# An antibody Fv against a Pedobacter helix-turn-helix regulator

The target was a helix-turn-helix transcriptional regulator from Pedobacter, or possibly one domain of it: MKKEAGIVIKAIRLRLGYKQEYVAQKINISASLLGHIENGRVGLDIDKLYLLANLYHVLPRNILEIAIELYKNKTEDGLDRAISYITTK

The starting binder was an antibody Fv: VH: EVQLVESGGGLVQPGGSLRLSCATSGFTFSDYTMSWVRQPPGKALEWLGFIRSKENGETTEYSASVKGRFSISRDNSQSILYLQMNTLRAEDSATYYCAREFSFSNGIAYWGQGTSVTVSS VL: DIVMTQSPSSLAVSAGEKVTMSCKSSQSLFDEDDGTNYLAWYQQKPGQSPKLLIYWASTRHSGVPDRFTGSGSGTDFTLTINGVQAEDLAVYYCKQYYSLYTFGGGTKLELK

Predicted starting complex, target first:
Amino acid sequence: MKKEAGIVIKAIRLRLGYKQEYVAQKINISASLLGHIENGRVGLDIDKLYLLANLYHVLPRNILEIAIELYKNKTEDGLDRAISYITTK
Amino acid sequence: EVQLVESGGGLVQPGGSLRLSCATSGFTFSDYTMSWVRQPPGKALEWLGFIRSKENGETTEYSASVKGRFSISRDNSQSILYLQMNTLRAEDSATYYCAREFSFSNGIAYWGQGTSVTVSS
Amino acid sequence: DIVMTQSPSSLAVSAGEKVTMSCKSSQSLFDEDDGTNYLAWYQQKPGQSPKLLIYWASTRHSGVPDRFTGSGSGTDFTLTINGVQAEDLAVYYCKQYYSLYTFGGGTKLELK
Repeated sequence: MKKEAGIVIKAIRLRLGYKQEYVAQKINISASLLGHIENGRVGLDIDKLYLLANLYHVLPRNILEIAIELYKNKTEDGLDRAISYITTK
Repeated sequence: EVQLVESGGGLVQPGGSLRLSCATSGFTFSDYTMSWVRQPPGKALEWLGFIRSKENGETTEYSASVKGRFSISRDNSQSILYLQMNTLRAEDSATYYCAREFSFSNGIAYWGQGTSVTVSS
Repeated sequence: DIVMTQSPSSLAVSAGEKVTMSCKSSQSLFDEDDGTNYLAWYQQKPGQSPKLLIYWASTRHSGVPDRFTGSGSGTDFTLTINGVQAEDLAVYYCKQYYSLYTFGGGTKLELK
């Protein structure tokens, strides 16, 4: 699941147009650590999930739901729409 | 299910024109950047151009090899992508693919089956 | 214009072997602002349309087997197949999408 969580938070950040360094500073981690989390090399913990969700103005459960669907369905089809939906509210 | 079906290929003389169509289904067509890619027999893939989504203004970009001769358009109401090819040359003979991009990754994940174009006198 | 160079142009290996192929770009594909290498790998089996294998240089597209690994950054990229299978017979293309799109010349993989 850490691969799928990394894909989802990276896709949201790119959708919102945020720089990796900016997000890392806002949640008080290094840009290198954020990169490892986004690449799935380091797991996304609950505290960082909460901070990222707040920064991105989305619900933490929505990030998890999209990551779970990606993991279960083994396809990125529909991922763009799901991310667009949760980031425009 | 995502489907992309190219049509309009065939035999054409040098200097001629041809319009290819790509009928799409299984996704909201207007939300996606769409590309055309060609492959001459036994040769490498060559990207030709793309047309951006409705949200991004439907602007086009082209490779240097076809700029000025080819134009890409889309009909969002019918979910059809077009490639207009003018001033055709023998080196334009290829299989032509339409392709849908992911907006978050700009990867081309869905390709049509291709339509064959032969430019011969 | 970004030039993409793949090597080798072809190779033949036995089933179960490890295969490594190279893709080099004339310019860096790494965007420091978004932390991303804009490099993708595609597989094209005989008589078929290409299929996406890897995007962001190292992220496997869903459904792609774990034996496919993308690595590298900047100008030098590698696709590795760990334990080649008969179904992996294909031509493999890299594509840059940092500035417009450019495909490499391809690497043909054959089984002995």

All structures and binding effects described here were predicted by computation, and none was measured in a laboratory. Numbering is sequential along each chain and follows no antibody scheme. Binder residues are marked heavy or light, and unmarked residues belong to the target.

The site had an acidic side and a basic side. Heavy CDR-H3 lay against the target's Glu76, Asp77 and Asp80, while light Tyr55 and part of CDR-L2 also reached Glu76. Light CDR-L1 and CDR-L2 covered the N-terminal region, where Lys3, Lys10 and Lys19 accompanied the nonpolar Ile7 and Leu14. Each round mutated the current lead, the best design up to that point, and was judged against it.

## CDR-H3 and the acidic patch

Round 1 introduced heavy R100Y, and predicted affinity decreased sharply. The arginine, in CDR-H3, had formed a salt bridge with the target's Asp77, which neutral tyrosine could not reproduce. The variant could not be placed reliably on the target, so the missing charge pair was only a likely explanation.

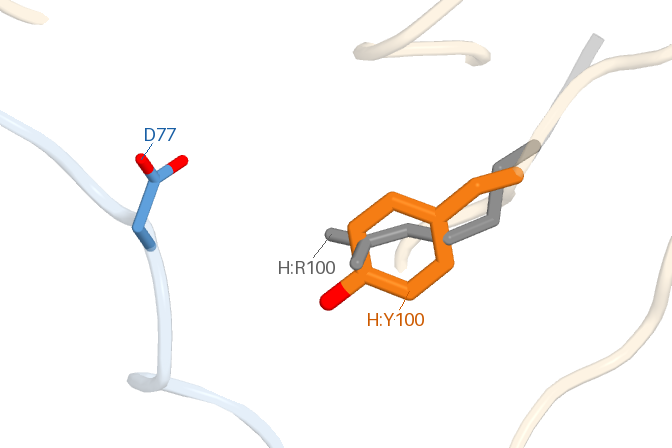
Heavy R100Y beside Asp77, with the old side chain in gray, the new one in orange and the target in blue. Only one of the repeated predictions is pictured each time, with dashes for its possible hydrogen bonds; the text counts only contacts that most of the models share.

In round 2, heavy F104R + light Y55I made the modelled interaction much weaker. Heavy Phe104 had rested against Ala11, Glu76, Leu79 and Asp80, and light Tyr55, a framework residue, had hydrogen-bonded to Glu76. Both aromatic rings went at once and no dependable structure emerged, so neither mutation could be blamed alone.

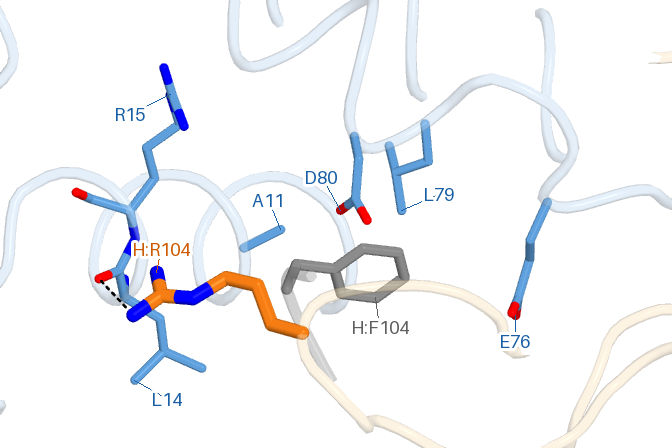
Heavy F104R among the target's Ala11, Leu14, Arg15, Glu76, Leu79 and Asp80.

Round 3 combined heavy T28Q + heavy F104H, and predicted binding was greatly improved. The histidine kept the packing against Ala11, Glu76 and Leu79 and the backbone hydrogen bond to Asp80, while adding side-chain hydrogen bonds to Glu76 and Asp80. In CDR-H1, heavy Gln28 gave up the threonine's bond to Arg81 and found no lasting partner. Nearby packing grew, although heavy Ser103 and light Ser62 lost hydrogen bonds.

A ring with polar nitrogens plausibly suited a pocket lined with both hydrocarbon and carboxylates, but the two mutations were not tested separately. Both were carried forward in the current lead.

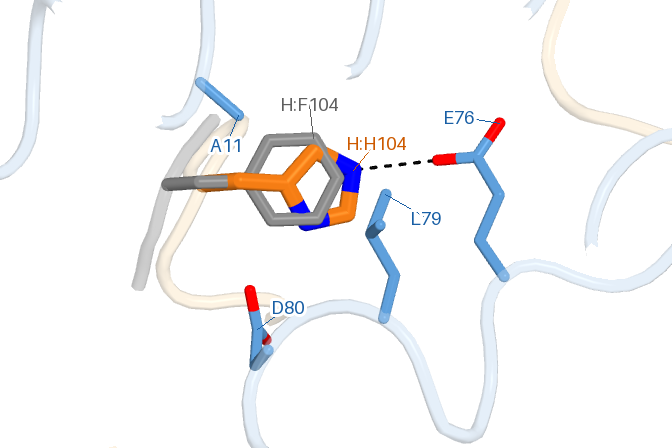
Heavy F104H with the target's Ala11, Glu76, Leu79 and Asp80.

## The light-chain loops and the pocket beside Ala11

With light W56Y in round 4, predicted binding was far weaker. This CDR-L2 tryptophan had lain against Lys10 and Leu14 on the target's N-terminal helix. The smaller tyrosine may have covered that surface less well, although the variant gave no trustworthy pose to confirm this.

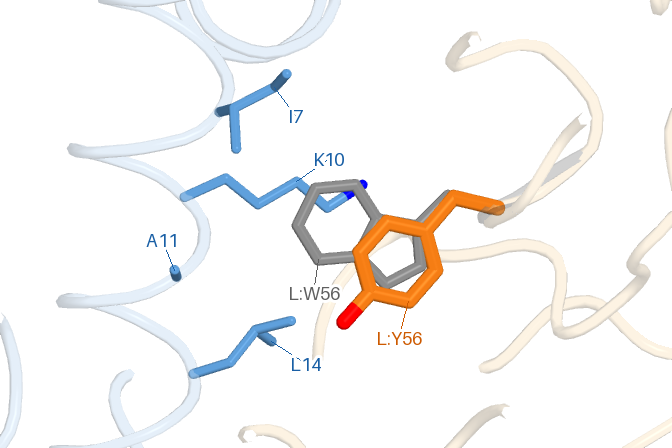
Light W56Y, overlaid on the earlier design's pose, with the target's Ile7, Lys10, Ala11 and Leu14.

Light G35D, in round 5, was predicted to be very harmful. The CDR-L1 glycine had only grazed Lys10 and Gln20, whereas aspartate packed against Gln20 and hydrogen-bonded to its backbone. Elsewhere, however, heavy Glu55 lost its salt bridge to Arg15, light Asp33 its packing against Lys19, and heavy His104 exchanged Ala11 packing for Asp80. Making room for a side chain may have shifted the wider interface.

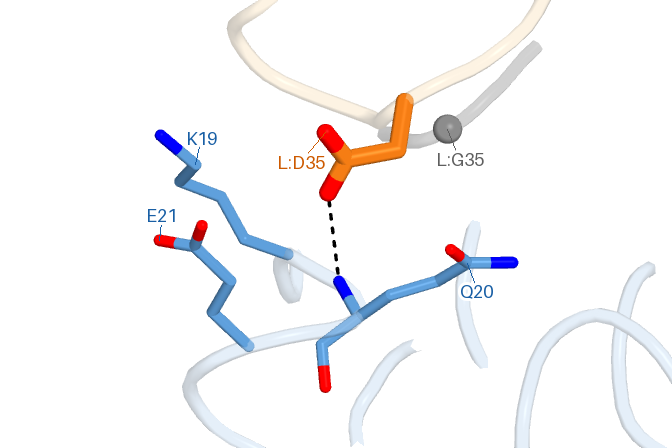
Light G35D near the target's Lys19, Gln20 and Glu21.

Round 6 tested heavy H104I, which greatly reduced predicted binding. Isoleucine fitted against Ala11, Leu79, Asp80 and Ile83 and retained the backbone bond to Asp80. Its side chain could not hydrogen-bond to Glu76 or Asp80, and nonpolar contact apparently did not make up the difference.

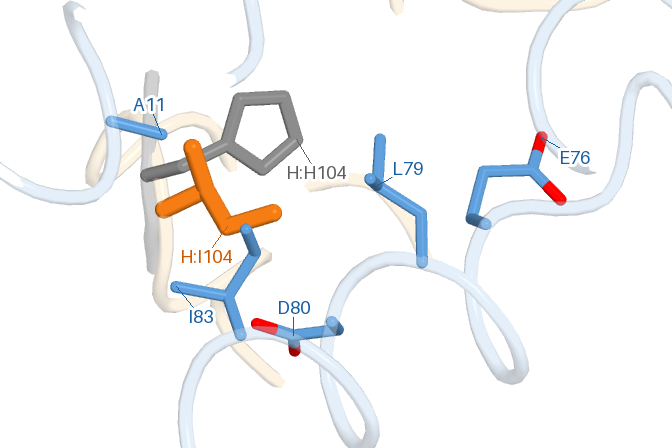
Heavy H104I with the target's Ala11, Glu76, Leu79, Asp80 and Ile83.

After light R60F in round 7, the modelled interaction became much weaker. The backbone of this CDR-L2 arginine had hydrogen-bonded to Lys3, while phenylalanine only brushed Lys3, Ile7 and Glu76. The loss suggested that a side chain could matter by holding its own backbone in position.

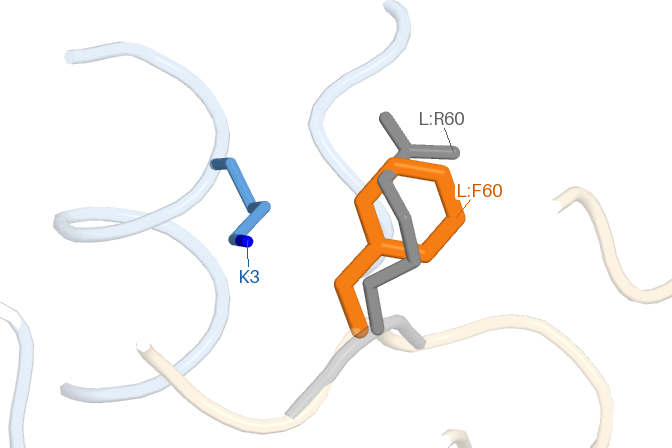
Light R60F beside the target's Lys3.

Round 8 brought heavy H104L and a large decrease in predicted affinity. Leucine touched Ala11 and Asp80 but made none of the histidine's hydrogen bonds. As with isoleucine, heavy Phe102 also lost contact with Asp77. Together, the two results implied that this pocket needed more than hydrophobic filling.

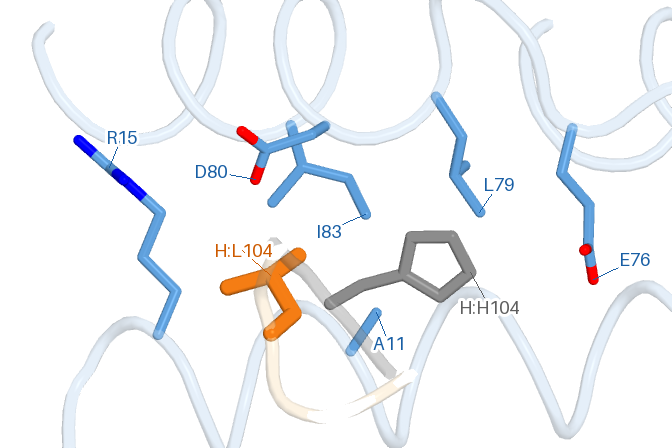
Heavy H104L among the target's Ala11, Arg15, Glu76, Leu79, Asp80 and Ile83.

In round 9, light T59E left predicted binding much weaker. The glutamate preserved this CDR-L2 position's packing against Ile7 and added a salt bridge to Lys3, so the contacts did not explain the result. In general, a surface charge pair does not always repay the cost of displacing water.

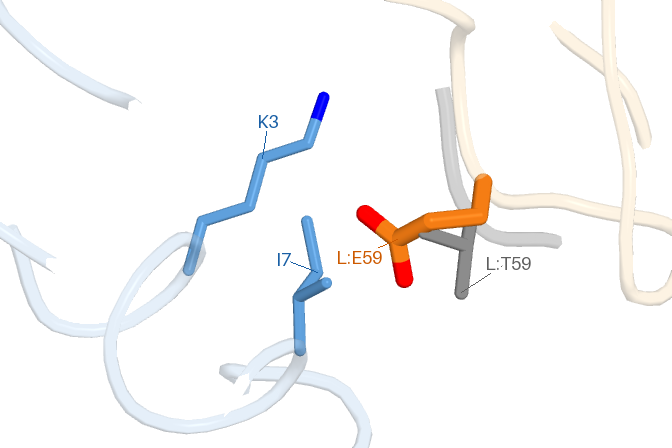
Light T59E with the target's Lys3 and Ile7.

Heavy S103R + light Y55R, the pair in round 10, was predicted to be strongly harmful. The serine had contacted Asp80 through packing and a backbone hydrogen bond, and the tyrosine had engaged Glu76. Although arginines complemented those acids in charge, no reliable complex was obtained. Their length or the loss of the tyrosine ring could have been responsible.

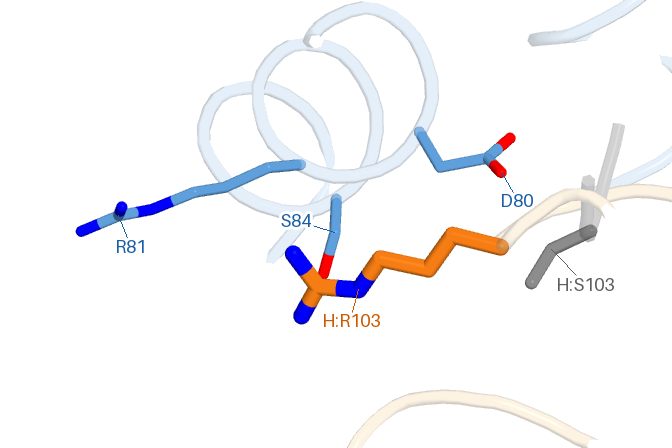
Heavy S103R, superimposed on the earlier design's pose, near the target's Asp80, Arg81 and Ser84.

Round 11 made the mutation light D33N, and predicted affinity decreased steeply. The CDR-L1 aspartate had leaned against Lys19 and shared a backbone-to-backbone hydrogen bond with Gln20. Asparagine offered nearly the same shape without the charge, which pointed to attraction to Lys19, a salt-bridge partner in the starting design. The variant's placement was too uncertain to check this.

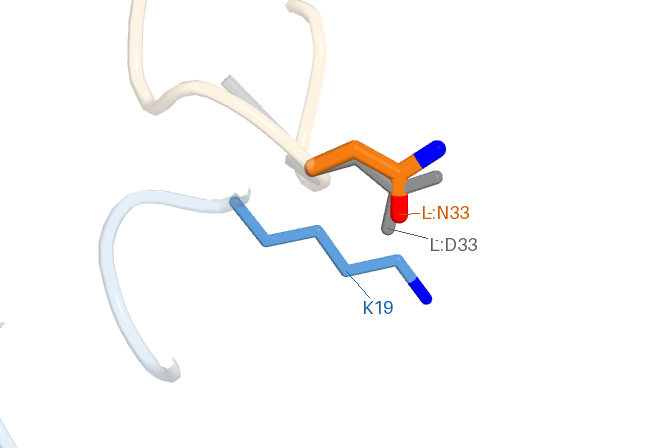
Light D33N, laid over the earlier design's pose, beside the target's Lys19.

## CDR-H3 along the target's Thr75 to Asp80

In round 12, heavy F102Y made the modelled interaction stronger. The ring still lay against Glu76 and Asp77, and the residue now hydrogen-bonded to Thr75 and to the backbone of Glu76. Heavy Tyr110 also gained a bond to Thr75 and light Trp56 reached Ile7, while some contacts of heavy Ser103, light His61 and light Ser62 were lost. The hydroxyl seemed to add polar anchoring without sacrificing aromatic packing, and the mutation joined the current lead.

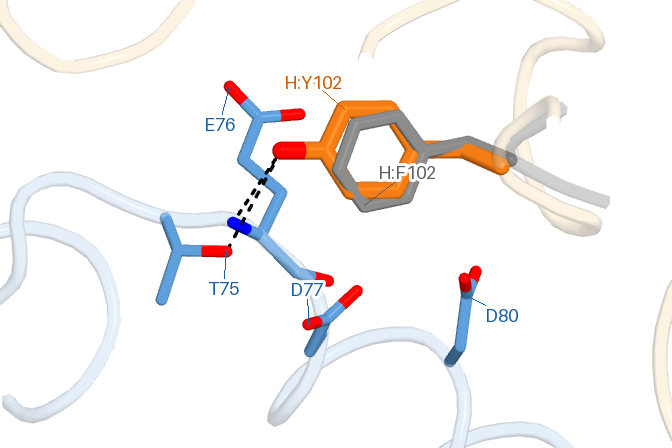
Heavy F102Y with the target's Thr75, Glu76, Asp77 and Asp80.

Heavy S103Q followed in round 13, and predicted affinity increased. In the current lead, the serine had hydrogen-bonded to Asp80 through both backbone and side chain. Glutamine kept the backbone bond and replaced the side-chain bond with packing, so its greater contact surface may have been worth more. This variant became the current lead.

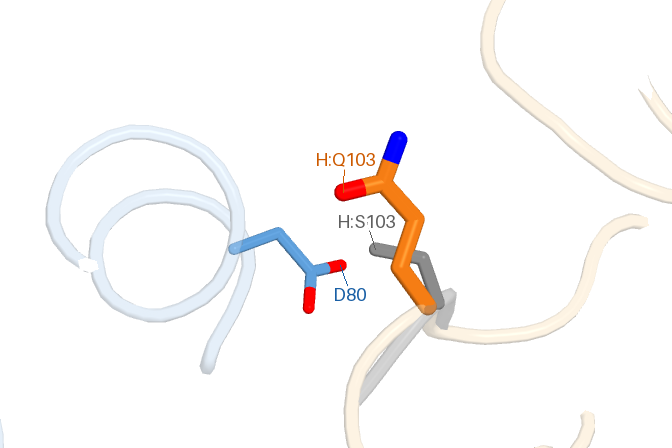
Heavy S103Q beside the target's Asp80.

Round 14 paired heavy Q103N + heavy H104K, and predicted binding was greatly reduced. Asparagine made the same kinds of contact with Asp80 as glutamine had. Lysine lost the histidine's packing and hydrogen bonds and sat close to the positively charged Arg15, while heavy Tyr110 lost its bond to Thr75. The contacts cast more suspicion on the lysine, though the pair could not establish that.

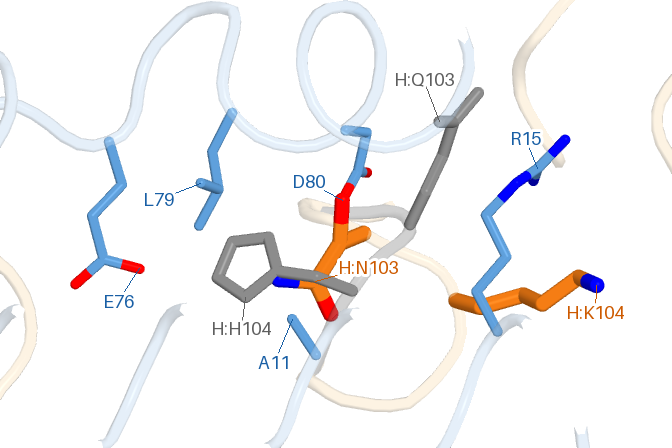
Heavy Q103N + heavy H104K with the target's Ala11, Arg15, Glu76, Leu79 and Asp80.

With heavy Y102F + light G35R in round 15, the modelled interaction got far weaker. One mutation removed the hydroxyl near Thr75, and the other put a long, positive side chain where glycine had skimmed Lys10 and Gln20. Either could have been costly, and no convincing bound arrangement was found to distinguish them.

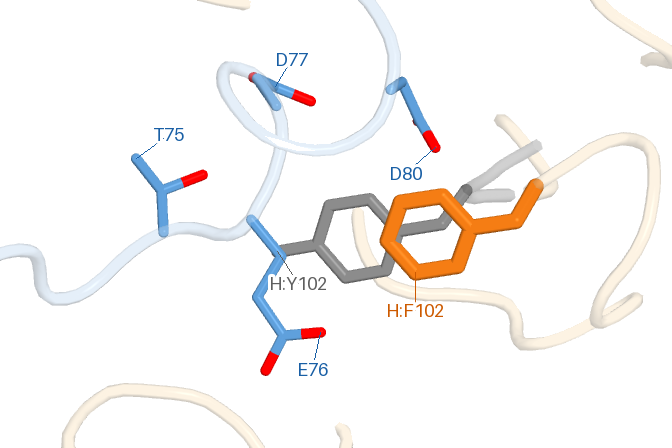
Heavy Y102F, overlaid on the earlier design's pose, with the target's Thr75, Glu76, Asp77 and Asp80.

Round 16 tested heavy Y102F alone, and it was predicted to be very harmful. Phenylalanine retained only the packing against Glu76. Heavy Arg100 lost its salt bridge to Asp77, and heavy Tyr110 lost its bond to Thr75 and its packing against Asp77, although light His61 and light Ser62 regained contacts. The hydroxyl therefore appeared to help organize neighbouring CDR-H3 residues.

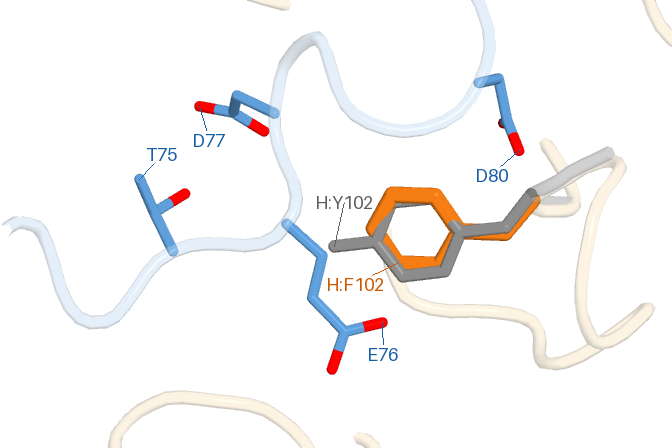
Heavy Y102F beside the target's Thr75, Glu76, Asp77 and Asp80.

Heavy Y102H, in round 17, sharply decreased predicted affinity. Histidine stayed against Glu76 and hydrogen-bonded to Asp80, which heavy Tyr32 now also touched. However, the bonds to Thr75 and the Glu76 backbone disappeared, along with the packing against Asp77. A polar ring seemed insufficient here without tyrosine's reach.

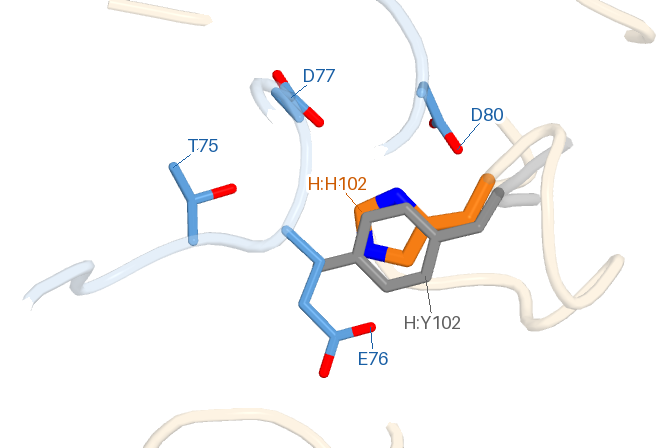
Heavy Y102H among the target's Thr75, Glu76, Asp77 and Asp80.

## The contacts at the target's Asp77 and Ile7

Round 18 combined heavy R100Y + light T59F, and predicted binding was weaker. Heavy Tyr100 scarcely reached Asp77, so the salt bridge was gone. Light Phe59 spread from Ile7 onto Lys10, Glu38 and Asn39, but light Trp56 lost Ile7 and the hydrogen bonds of CDR-H3 were rearranged. The setback was milder than with heavy R100Y alone in round 1, yet the leads differed, so compensation by the phenylalanine remained only a possibility.

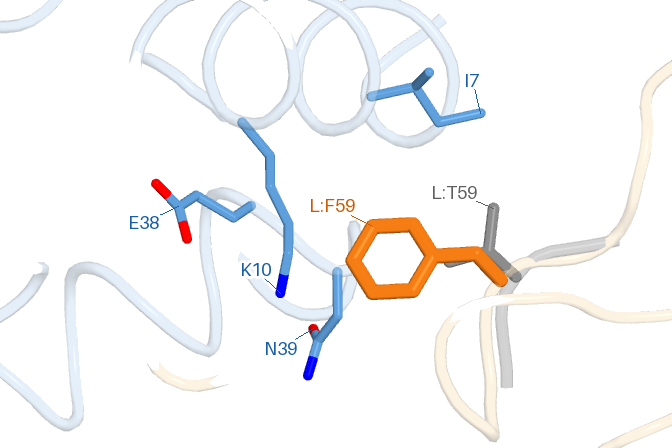
Light T59F with the target's Ile7, Lys10, Glu38 and Asn39.

## The whole interface

The best design overall came from round 13 and carried heavy T28Q + F102Y + S103Q + F104H, with the light chain unchanged. Its predicted binding was far stronger than that of the starting Fv, and its interface was modelled with confidence.

Its sequence was: VH: EVQLVESGGGLVQPGGSLRLSCATSGFQFSDYTMSWVRQPPGKALEWLGFIRSKENGETTEYSASVKGRFSISRDNSQSILYLQMNTLRAEDSATYYCAREYQHSNGIAYWGQGTSVTVSS VL: DIVMTQSPSSLAVSAGEKVTMSCKSSQSLFDEDDGTNYLAWYQQKPGQSPKLLIYWASTRHSGVPDRFTGSGSGTDFTLTINGVQAEDLAVYYCKQYYSLYTFGGGTKLELK

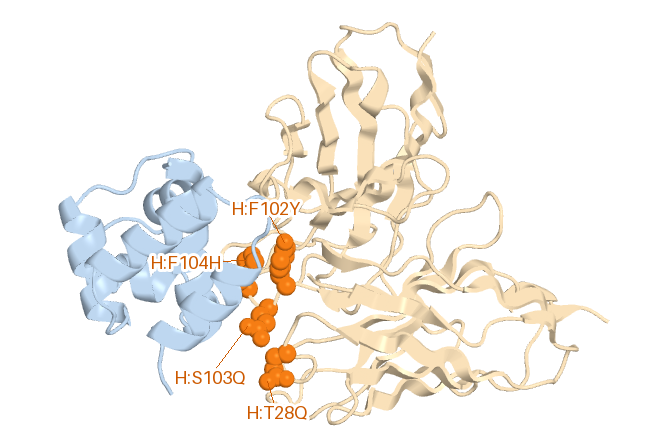
The whole final complex, with the target in pale blue, the binder in pale orange and the side chains that differ from the start as orange spheres.

On the acidic side, the predictions favored a CDR-H3 that combined packing with well-placed polar groups. That meant arginine at heavy 100 to pair with Asp77, tyrosine at heavy 102 to reach Thr75 and the Glu76 backbone, and glutamine at heavy 103 to lie against Asp80. At heavy 104 they favored histidine, which could touch Ala11 and Leu79 while bonding to Glu76 and Asp80. Heavy Tyr110 and light Tyr55 supported this network, although neither was mutated alone. Heavy Gln28 had no demonstrated role.

On the basic side, the predictions favored keeping the light chain's broad tryptophan at 56, acidic aspartate at 33, glycine at 35, threonine at 59 and arginine at 60. They argued against aliphatic side chains at heavy 104, removal of the hydroxyl at heavy 102 and replacement of the heavy 100 charge with tyrosine. They also gave no support to adding charge simply to match the target: every variant that introduced arginine, lysine, aspartate or glutamate, alone or in a pair, had much weaker predicted binding, even when it formed a new salt bridge.